The target is a glutathione peroxidase from Pseudomonadota, a member of a family of enzymes that use thiols to reduce peroxides; the chain shown may be only one domain of it. The binder is an antibody Fv, a heavy and a light variable domain. All structures and binding outcomes described here were computed, and none was measured.

Target sequence: MNDITQLPPFPDRLSVDPRSPYYNAAVLEHDVGIKLDNKERINVEEYCISEGWIKVAAGKARDRKGNPMTIKVKGKVEPFYR

The site joined strand residues Val56, Ala57 and Thr70 to Lys74 with loop residues Lys39, Arg41, Ala58 to Ala61, Arg64 and Met69. It was therefore a greasy patch (Val56, Met69, Ile71, Val73) ringed by positive charge.

Starting antibody, heavy then light: VH: EVQLQQSGAELVRAGSSVKMSCKASGYTFTDYDMNWVKQRPGQGLEWIGYIDPEDGDIKYNEKFKGKTTLTVDKSSSTAYMQLRSLTSEDSAVYFCARNLNADGVMMFGYWGQGTTLTVSS VL: DIQMTQTTSSLSASLGDRVTISCRASQDISLLLNWYQQKPDGTVKLLIYYNDILESGVPSRFSGSGSGTDYSLTISNLEQEDIATYFCQQSYISSTTFGGGTKLEIK

A model of the two together, with the target as the first chain:
Amino acid sequence: MNDITQLPPFPDRLSVDPRSPYYNAAVLEHDVGIKLDNKERINVEEYCISEGWIKVAAGKARDRKGNPMTIKVKGKVEPFYR
Amino acid sequence: EVQLQQSGAELVRAGSSVKMSCKASGYTFTDYDMNWVKQRPGQGLEWIGYIDPEDGDIKYNEKFKGKTTLTVDKSSSTAYMQLRSLTSEDSAVYFCARNLNADGVMMFGYWGQGTTLTVSS
Amino acid sequence: DIQMTQTTSSLSASLGDRVTISCRASQDISLLLNWYQQKPDGTVKLLIYYNDILESGVPSRFSGSGSGTDYSLTISNLEQEDIATYFCQQSYISSTTFGGGTKLEIK
Repeated sequence: MNDITQLPPFPDRLSVDPRSPYYNAAVLEHDVGIKLDNKERINVEEYCISEGWIKVAAGKARDRKGNPMTIKVKGKVEPFYR
Repeated sequence: EVQLQQSGAELVRAGSSVKMSCKASGYTFTDYDMNWVKQRPGQGLEWIGYIDPEDGDIKYNEKFKGKTTLTVDKSSSTAYMQLRSLTSEDSAVYFCARNLNADGVMMFGYWGQGTTLTVSS
Repeated sequence: DIQMTQTTSSLSASLGDRVTISCRASQDISLLLNWYQQKPDGTVKLLIYYNDILESGVPSRFSGSGSGTDYSLTISNLEQEDIATYFCQQSYISSTTFGGGTKLEIK
């Protein structure tokens, strides 16, 4: 078993997409949760604390180029480790 | 302020066609899909289809393929819906509706006032 | 297609009551559930999107809840202006569908 390691601090902006400049493997290797306005949200693909939004997956919806769609939701963002 | 102003009520004979309009203002017309929704008297809402004003791309509900034609005029920021071969089943209120965001997700954030169509025999 | 079912077609309640309107999807729609209000004059507006997010200008007495296939809209402290028909809608797939509506009347 590895030693207990310190949890990395949450960045201001984080994306689960490895192609994003906001991808952070060190954070994402842990079990990350997101609260928006003090309520936990699932299906979160990206957040930004300073701009105050999250992006959630839009189910199976795709744009006309076949890319996954997301819904941007504004509010107070608080990431946490479970 | 986003506004969708629809054309006035129509009374038309069965077997004919009708074309109704939805004039948009308060936003960039070409950035958002325009949806159309049908409501028969005392009934629920049915999505008809959308048109992307940028390039004219259309998706129809299968139920309305062959019945409807969606078009836009970019210069006047106006969307149009034509219904053909009218029957009494086409008597309804028709709404235009814009998505809440430009992301294509179908959450209808803005609605026109509706156009009432009455089809007579 | 995904069928949306509102089994209660009409509902009668008193001013100040708490009212809950139910909506069921024929499959899991993963919180992609929206609520609309249609006033008696026929005007339609978005109340709630993504299950429980209030659209701008919607009073806090409106709330949404649910998951999977089962969703509900709750109106607390019912007011006269809340006389309307309420529709749910799934936006989980591009062929979006609405529930049949629940007409709310105040006795």

Numbering runs sequentially along each chain, not by an antibody scheme. In the starting model, heavy Asp52, Asp55 and Asp57 formed salt bridges with target Arg64, while heavy Val105 lay over Met69 and Ile71. On the light chain, Tyr50 covered Val56 and Ile71, Asp52 paired with Lys39 and Arg41, and Tyr92 sat by Gly59 and Lys60.

The first round combined heavy M107E, in CDR-H3, with light S30E, in CDR-L1. Heavy Met107 had rested on target Ile71; light Ser30 had made only slight contact with Asn43. Once M107E and S30E were in the sequence, affinity was predicted to be higher, and the pair became the incumbent. The antibody shifted on the target. Light Glu30 now hydrogen-bonded through its side chain to the backbone of Lys60, heavy Asp33 gained a salt bridge with Arg64, and heavy Tyr50 and Asn101 met Arg64 and Lys72. The salt bridge from heavy Asp55 was lost. Added negative charge probably suited this basic surface, though the two substitutions were not separated.

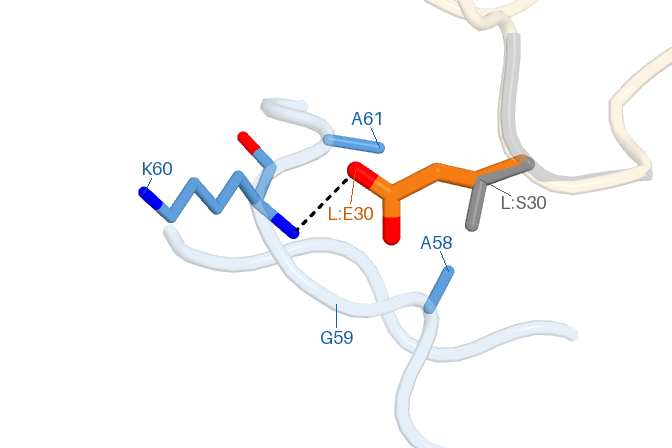
Light S30E, with the old side chain in gray, the new one in orange and target residues Ala58, Gly59, Lys60 and Ala61 in blue; the old binder is laid onto the new pose. These views use one predicted model apiece and draw its polar contacts as dashes; the text goes by what most predictions agree on, which may be fewer bonds.

The next round paired heavy N101E with light E30I. In the incumbent, heavy Asn101 lay against target Lys72, and light Glu30 held the backbone of Lys60. The predicted effect of N101E with E30I was strongly unfavorable for binding, and the incumbent stayed. The model could not place the altered complex reliably, so its contacts explain little. Isoleucine can offer neither the charge nor the side-chain hydrogen bond of Glu30, a plausible part of the loss, but heavy N101E may have contributed too.

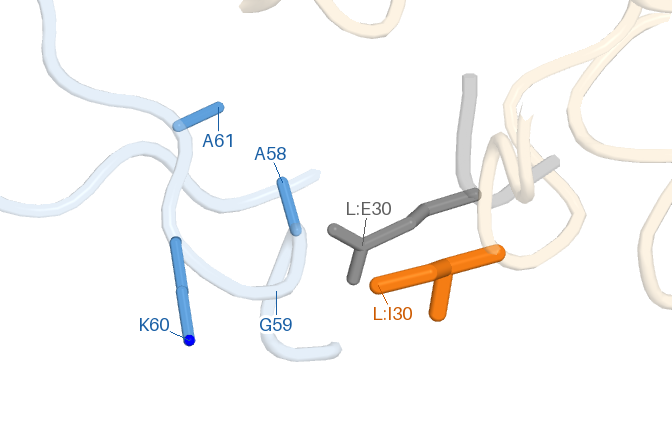
Light E30I beside target residues Ala58, Gly59, Lys60 and Ala61.

Light Y49L was then tested alone. Tyr49 is a framework residue next to CDR-L2; it lay on target Val73 and its side chain hydrogen-bonded to the backbone of Lys74. With Y49L introduced into the binder, binding to the target was predicted to weaken, so the incumbent was kept. Leu49 only grazed Ile71 and Val73. New contacts appeared elsewhere, including light Tyr50 against Ala58, but did not make up for the change. The likeliest reason is that leucine has no hydroxyl with which to keep the hydrogen bond.

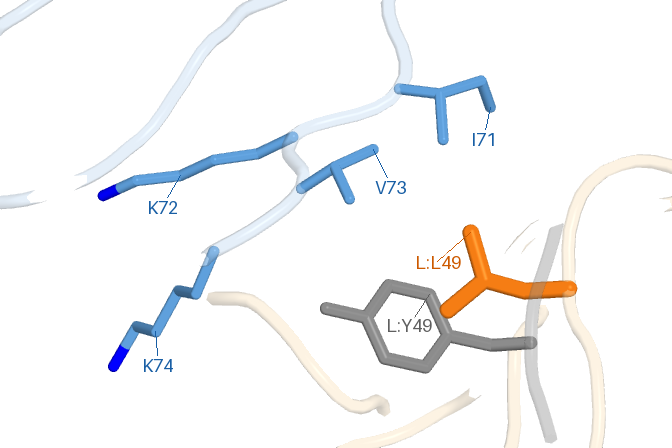
Light Y49L beside target residues Ile71, Lys72, Val73 and Lys74.

Light I53V, in CDR-L2, was another single substitution, trimming one methyl group from a side chain that sat on target Val73. Checked in silico, I53V looked like a binder upgrade, and it joined the incumbent. Val53 touched the same Val73, so the contacts do not explain the gain; the smaller side chain may simply have fitted a little better.

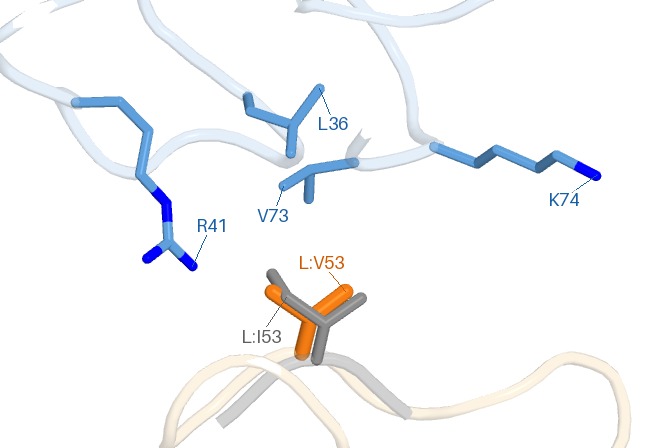
Light I53V beside target residues Leu36, Arg41, Val73 and Lys74.

Three tyrosines changed together in the following round: heavy Y50Q in CDR-H2, light Y49V, and light Y50M in CDR-L2. Heavy Tyr50 lay along target Arg64, light Tyr49 held Val73 and the Lys74 backbone, and light Tyr50 covered Val56, Ile71 and Val73. Once Y50Q, Y49V and Y50M were in the sequence, affinity was predicted to be far lower, and the incumbent stood. Heavy Gln50 and light Val49 had no lasting contact with the target, whereas light Met50 kept all three of its predecessor's. The pose moved, and light Glu30 lost its hydrogen bond to Lys60. Losing aromatic, hydrogen-bonding side chains probably hurt, but the shares cannot be divided.

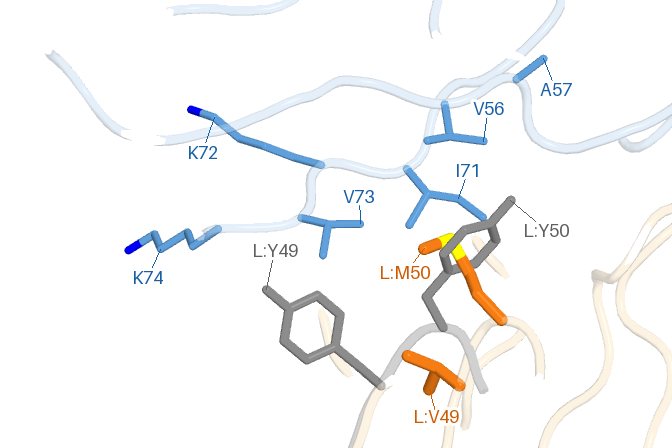
Light Y50M and Y49V beside target residues Val56, Ala57, Ile71, Lys72, Val73 and Lys74.

Another triple round brought heavy D57E, light L32Y and light S94N. Heavy Asp57 formed a salt bridge with target Arg64, light Leu32 in CDR-L1 nestled against Met69 and Ile71, and light Ser94 touched Arg64 lightly. The effect of D57E, L32Y and S94N was predicted to be highly unfavorable for binding; the incumbent was unchanged. Yet Glu57 kept the salt bridge, Asn94 leaned more fully on Arg64, and Tyr32 reached Ala58 and Ala61 as well as the old partners. The contacts do not account for the loss, and the round cannot say which substitution caused it.

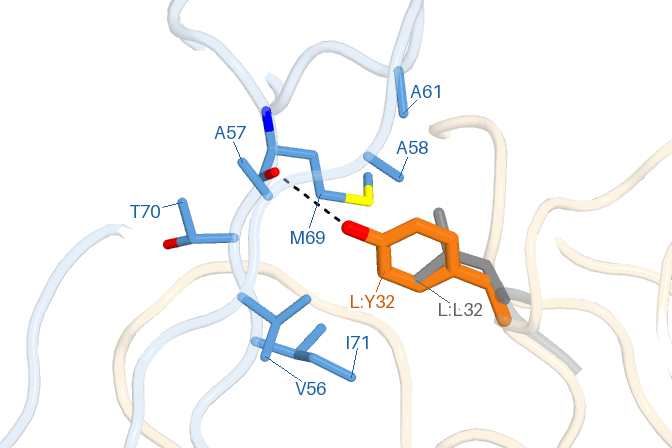
Light L32Y beside target residues Val56, Ala57, Ala58, Ala61, Met69, Thr70 and Ile71.

Light L32F put a different aromatic ring at position 32, with nothing else altered. The residue it replaced, Leu32, sat on target Met69 and Ile71. With L32F introduced, binding to the target was predicted to weaken greatly, and the incumbent remained. Phe32 touched Ala58, Ala61, Met69 and Ile71, a wider set than leucine's. More contact was evidently not better here; a bulky ring may crowd the spot, though the contact list does not show it.

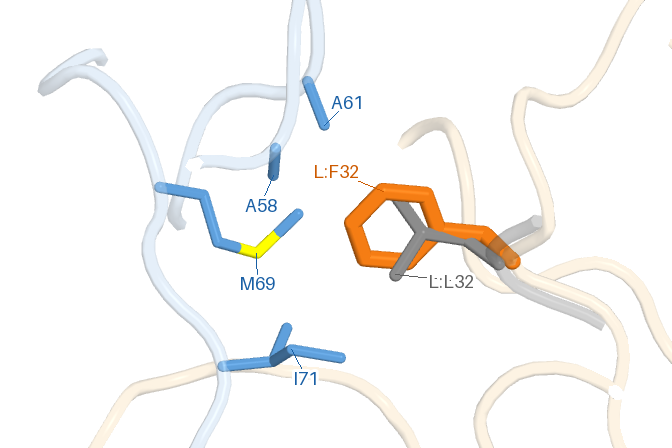
Light L32F beside target residues Ala58, Ala61, Met69 and Ile71.

Light V53M lengthened the CDR-L2 side chain resting on target Val73. Checked in silico, V53M looked like a binder downgrade, and Val53 stayed in the incumbent. Met53 reached Leu36 and Arg41 as well as Val73, and light Glu30 gained contact with Lys60, but light Tyr50 came away from Val73. A long, flexible side chain may cost more to hold in place than its extra contacts return.

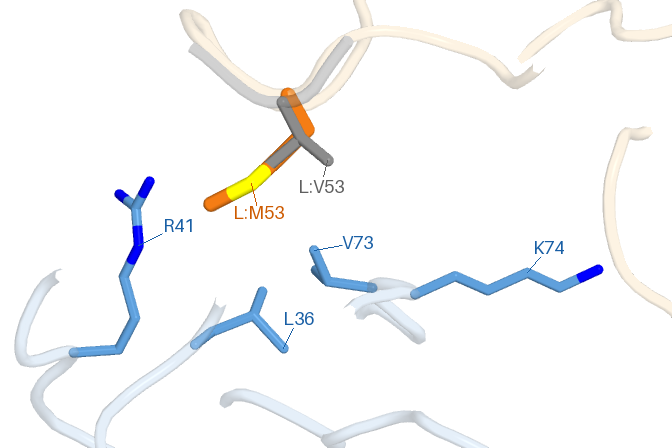
Light V53M beside target residues Leu36, Arg41, Val73 and Lys74.

Heavy Y50F, D103A and V105N came together. Tyr50 lay along target Arg64, Asp103 brushed Thr70, and Val105, in CDR-H3, covered Met69 and Ile71. Once Y50F, D103A and V105N were in the sequence, affinity was predicted to be far lower, leaving the incumbent in place. Phe50 still lay on Arg64 and Ala103 merely brushed Asp63. Asn105 kept Met69 and hydrogen-bonded through its side chain to the Thr70 backbone, but lost Ile71; heavy Asn101 also left Lys72. A polar side chain on a greasy patch is a likely contributor, not a proven one.

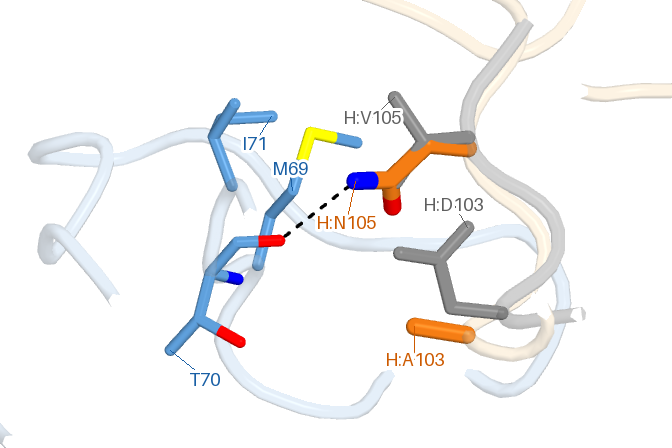
Heavy V105N and D103A beside target residues Met69, Thr70 and Ile71.

The next heavy-chain set was D33E, D52Q and E107A. Asp33 and Asp52 both formed salt bridges with target Arg64, while Glu107 had only a faint contact with Ile71. The effect of D33E, D52Q and E107A was predicted to be unfavorable for binding, and the incumbent held. Glu33 preserved its salt bridge, but Gln52 merely lay against Arg64, and Ala107 touched nothing steadily. New side-chain hydrogen bonds from heavy Asn101 and Asp103 to the Lys72 backbone did not compensate. Removing two negative charges near a basic surface probably mattered, though no single substitution was isolated.

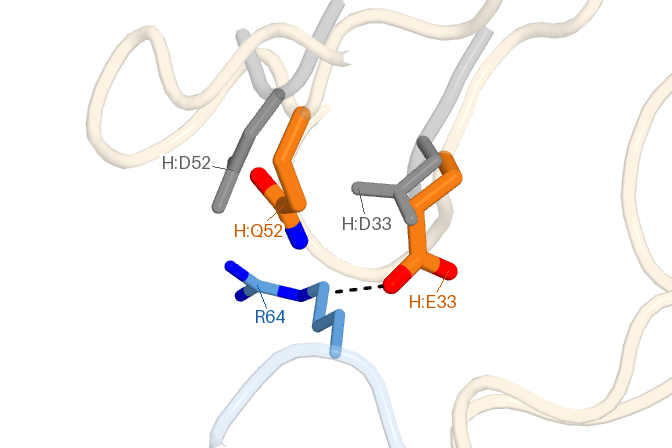
Heavy D33E and D52Q beside target residue Arg64.

Light S91R, in CDR-L3, was tested alone; Ser91 made only a glancing contact with target Met69. With S91R introduced into the binder, binding to the target was predicted to weaken greatly, and Ser91 was retained in the incumbent. Arg91 itself just grazed Ala61, but its neighbors suffered: heavy Asn101 left Lys72, light Glu30 lost its hydrogen bond to Lys60, and light Tyr50 lost Ile71. A large positive side chain was probably ill suited to a site already rich in positive charge.

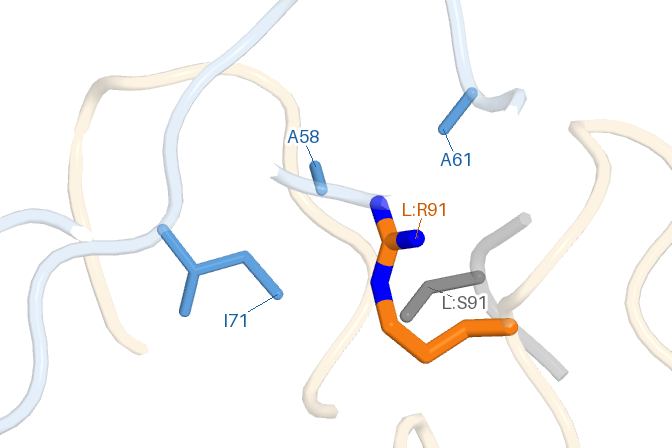
Light S91R beside target residues Ala58, Ala61 and Ile71.

Heavy V105L and light L32M changed two greasy residues that both sat on target Met69 and Ile71. Checked in silico, V105L with L32M looked like a severe binder downgrade, so the incumbent carried on. Heavy Leu105 kept both partners, light Met32 kept only Ile71, and light Glu30 lost its hydrogen bond to Lys60. All the side chains involved are hydrophobic, so shape may matter more than polarity, but the pair cannot be untangled.

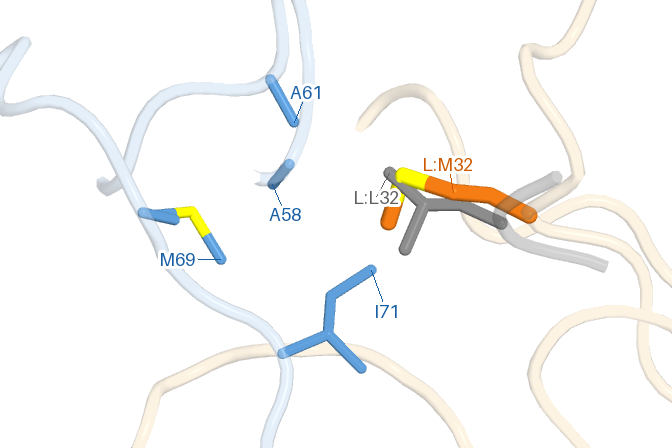
Light L32M beside target residues Ala58, Ala61, Met69 and Ile71.

Light V53I restored the original isoleucine alongside light I93S. Val53 sat on target Val73; Ile93, in CDR-L3, had no steady target contact. Once V53I and I93S were in the sequence, affinity was predicted to be lower, and the incumbent stayed. Ile53 still met Val73 and Ser93 still met nothing, while light Tyr50 lost Val73. The result agrees with the earlier preference for valine at 53, but I93S may share the blame.

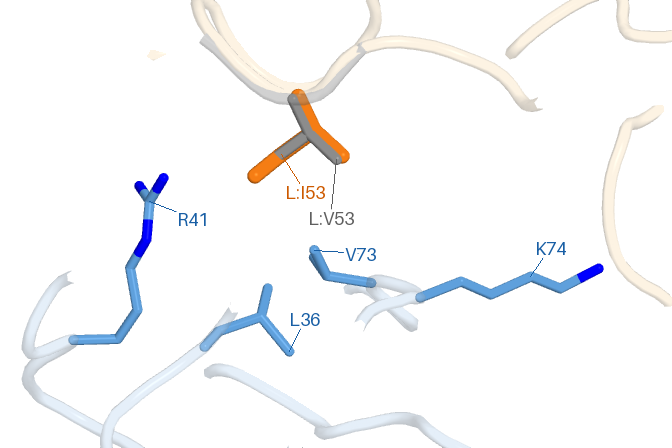
Light V53I beside target residues Leu36, Arg41, Val73 and Lys74.

Heavy D33N joined light E30L and Y49I. Asp33 formed a salt bridge with target Arg64, Glu30 touched Gly59 and hydrogen-bonded to the Lys60 backbone, and Tyr49 held Val73 and the Lys74 backbone. The effect of D33N, E30L and Y49I was predicted to be strongly unfavorable for binding, and the incumbent was untouched. No reliable placement emerged, so new contacts cannot be read. The set removed two negative charges and a tyrosine hydroxyl, a plausible cause taken together.

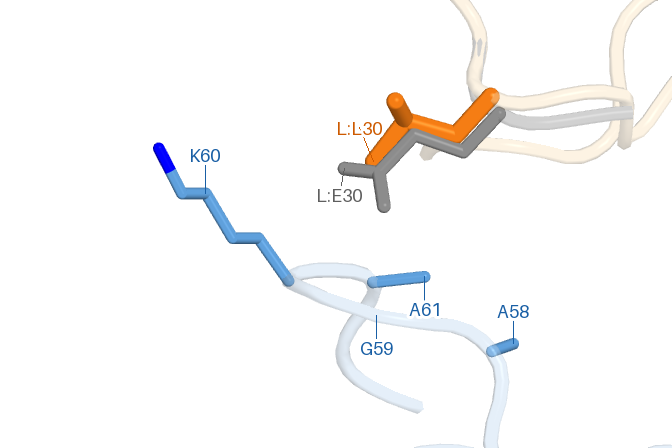
Light E30L beside target residues Ala58, Gly59, Lys60 and Ala61, with the variant laid onto the earlier design's pose.

Heavy A102E and M106Q, both in CDR-H3, were combined with light S91N. Ala102 and Met106 had no steady target contact, and Ser91 only skimmed Met69. With A102E, M106Q and S91N introduced, binding to the target was predicted to improve, and all three entered the incumbent. The new residues touched no more than the old ones had. Light Glu30 gained contact with Lys60, while light Tyr50 lost Val73. The contacts explain little; the extra negative charge of Glu102 may have favored the basic target from a distance.

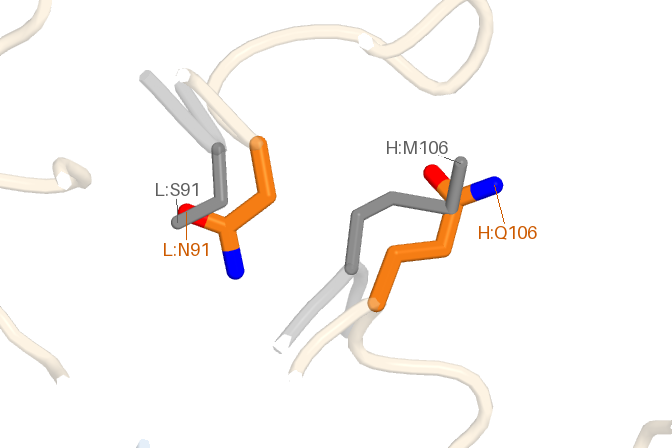
Light S91N and heavy M106Q, with no target residue close enough to be drawn.

The last round joined light E30D, L31K and N91S. Glu30 touched target Gly59 and Lys60 and hydrogen-bonded to the Lys60 backbone, Leu31 had no steady contact, and Asn91 skimmed Met69. Checked in silico, E30D, L31K and N91S looked like a wash, and the incumbent was kept. Asp30 retained Gly59 and the hydrogen bond, Lys31 touched nothing steadily, and Ser91 skimmed Met69 as before. Aspartate keeps the negative charge, which may be why so little changed.

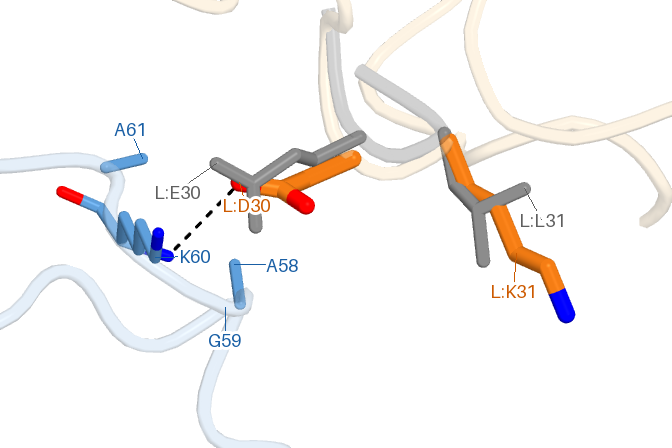
Light E30D and L31K beside target residues Ala58, Gly59, Lys60 and Ala61.

The overall best was thus the incumbent from the round before, carrying heavy A102E, M106Q and M107E with light S30E, I53V and S91N. It was predicted to bind far better than the starting antibody.

Final antibody, heavy then light: VH: EVQLQQSGAELVRAGSSVKMSCKASGYTFTDYDMNWVKQRPGQGLEWIGYIDPEDGDIKYNEKFKGKTTLTVDKSSSTAYMQLRSLTSEDSAVYFCARNLNEDGVQEFGYWGQGTTLTVSS VL: DIQMTQTTSSLSASLGDRVTISCRASQDIELLLNWYQQKPDGTVKLLIYYNDVLESGVPSRFSGSGSGTDYSLTISNLEQEDIATYFCQQNYISSTTFGGGTKLEIK

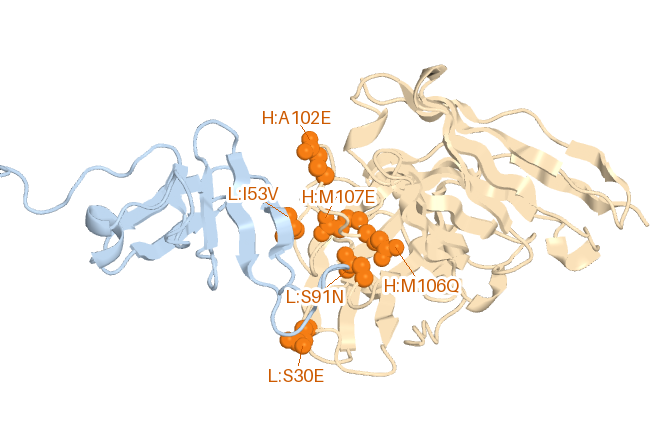
The whole final complex, with the target in pale blue, the binder in pale orange and the side chains that differ from the start as orange spheres.

What the predictions favored was a binder that answers the target's positive rim with acids and its greasy center with compact, well-fitted side chains. At Arg64, heavy Asp33 supplied charge and heavy Tyr50 an aromatic face; sets that altered them did poorly, though neither was tested alone. Light Glu30 suited Lys60: greasy replacements appeared only in failing sets, while aspartate was tolerated in a mixed one. Light Asp52 paired with Lys39 and Arg41 throughout the story's endpoints but was never varied.

Over Met69 and Ile71, light position 32 favored leucine; phenylalanine alone was very costly, and tyrosine and methionine fell in failing sets. Heavy Val105 is best kept, with the caution that its replacements were never isolated. Over Val73, light position 53 favored valine to isoleucine or methionine, and light Tyr49 was worth keeping for its hydrogen bond to the Lys74 backbone. Light position 91 should stay small and uncharged, since arginine alone was predicted to be very harmful. Above all, extra contacts were no guarantee of stronger predicted binding: larger side chains at light 32 and 53 touched more of the target and still fared worse.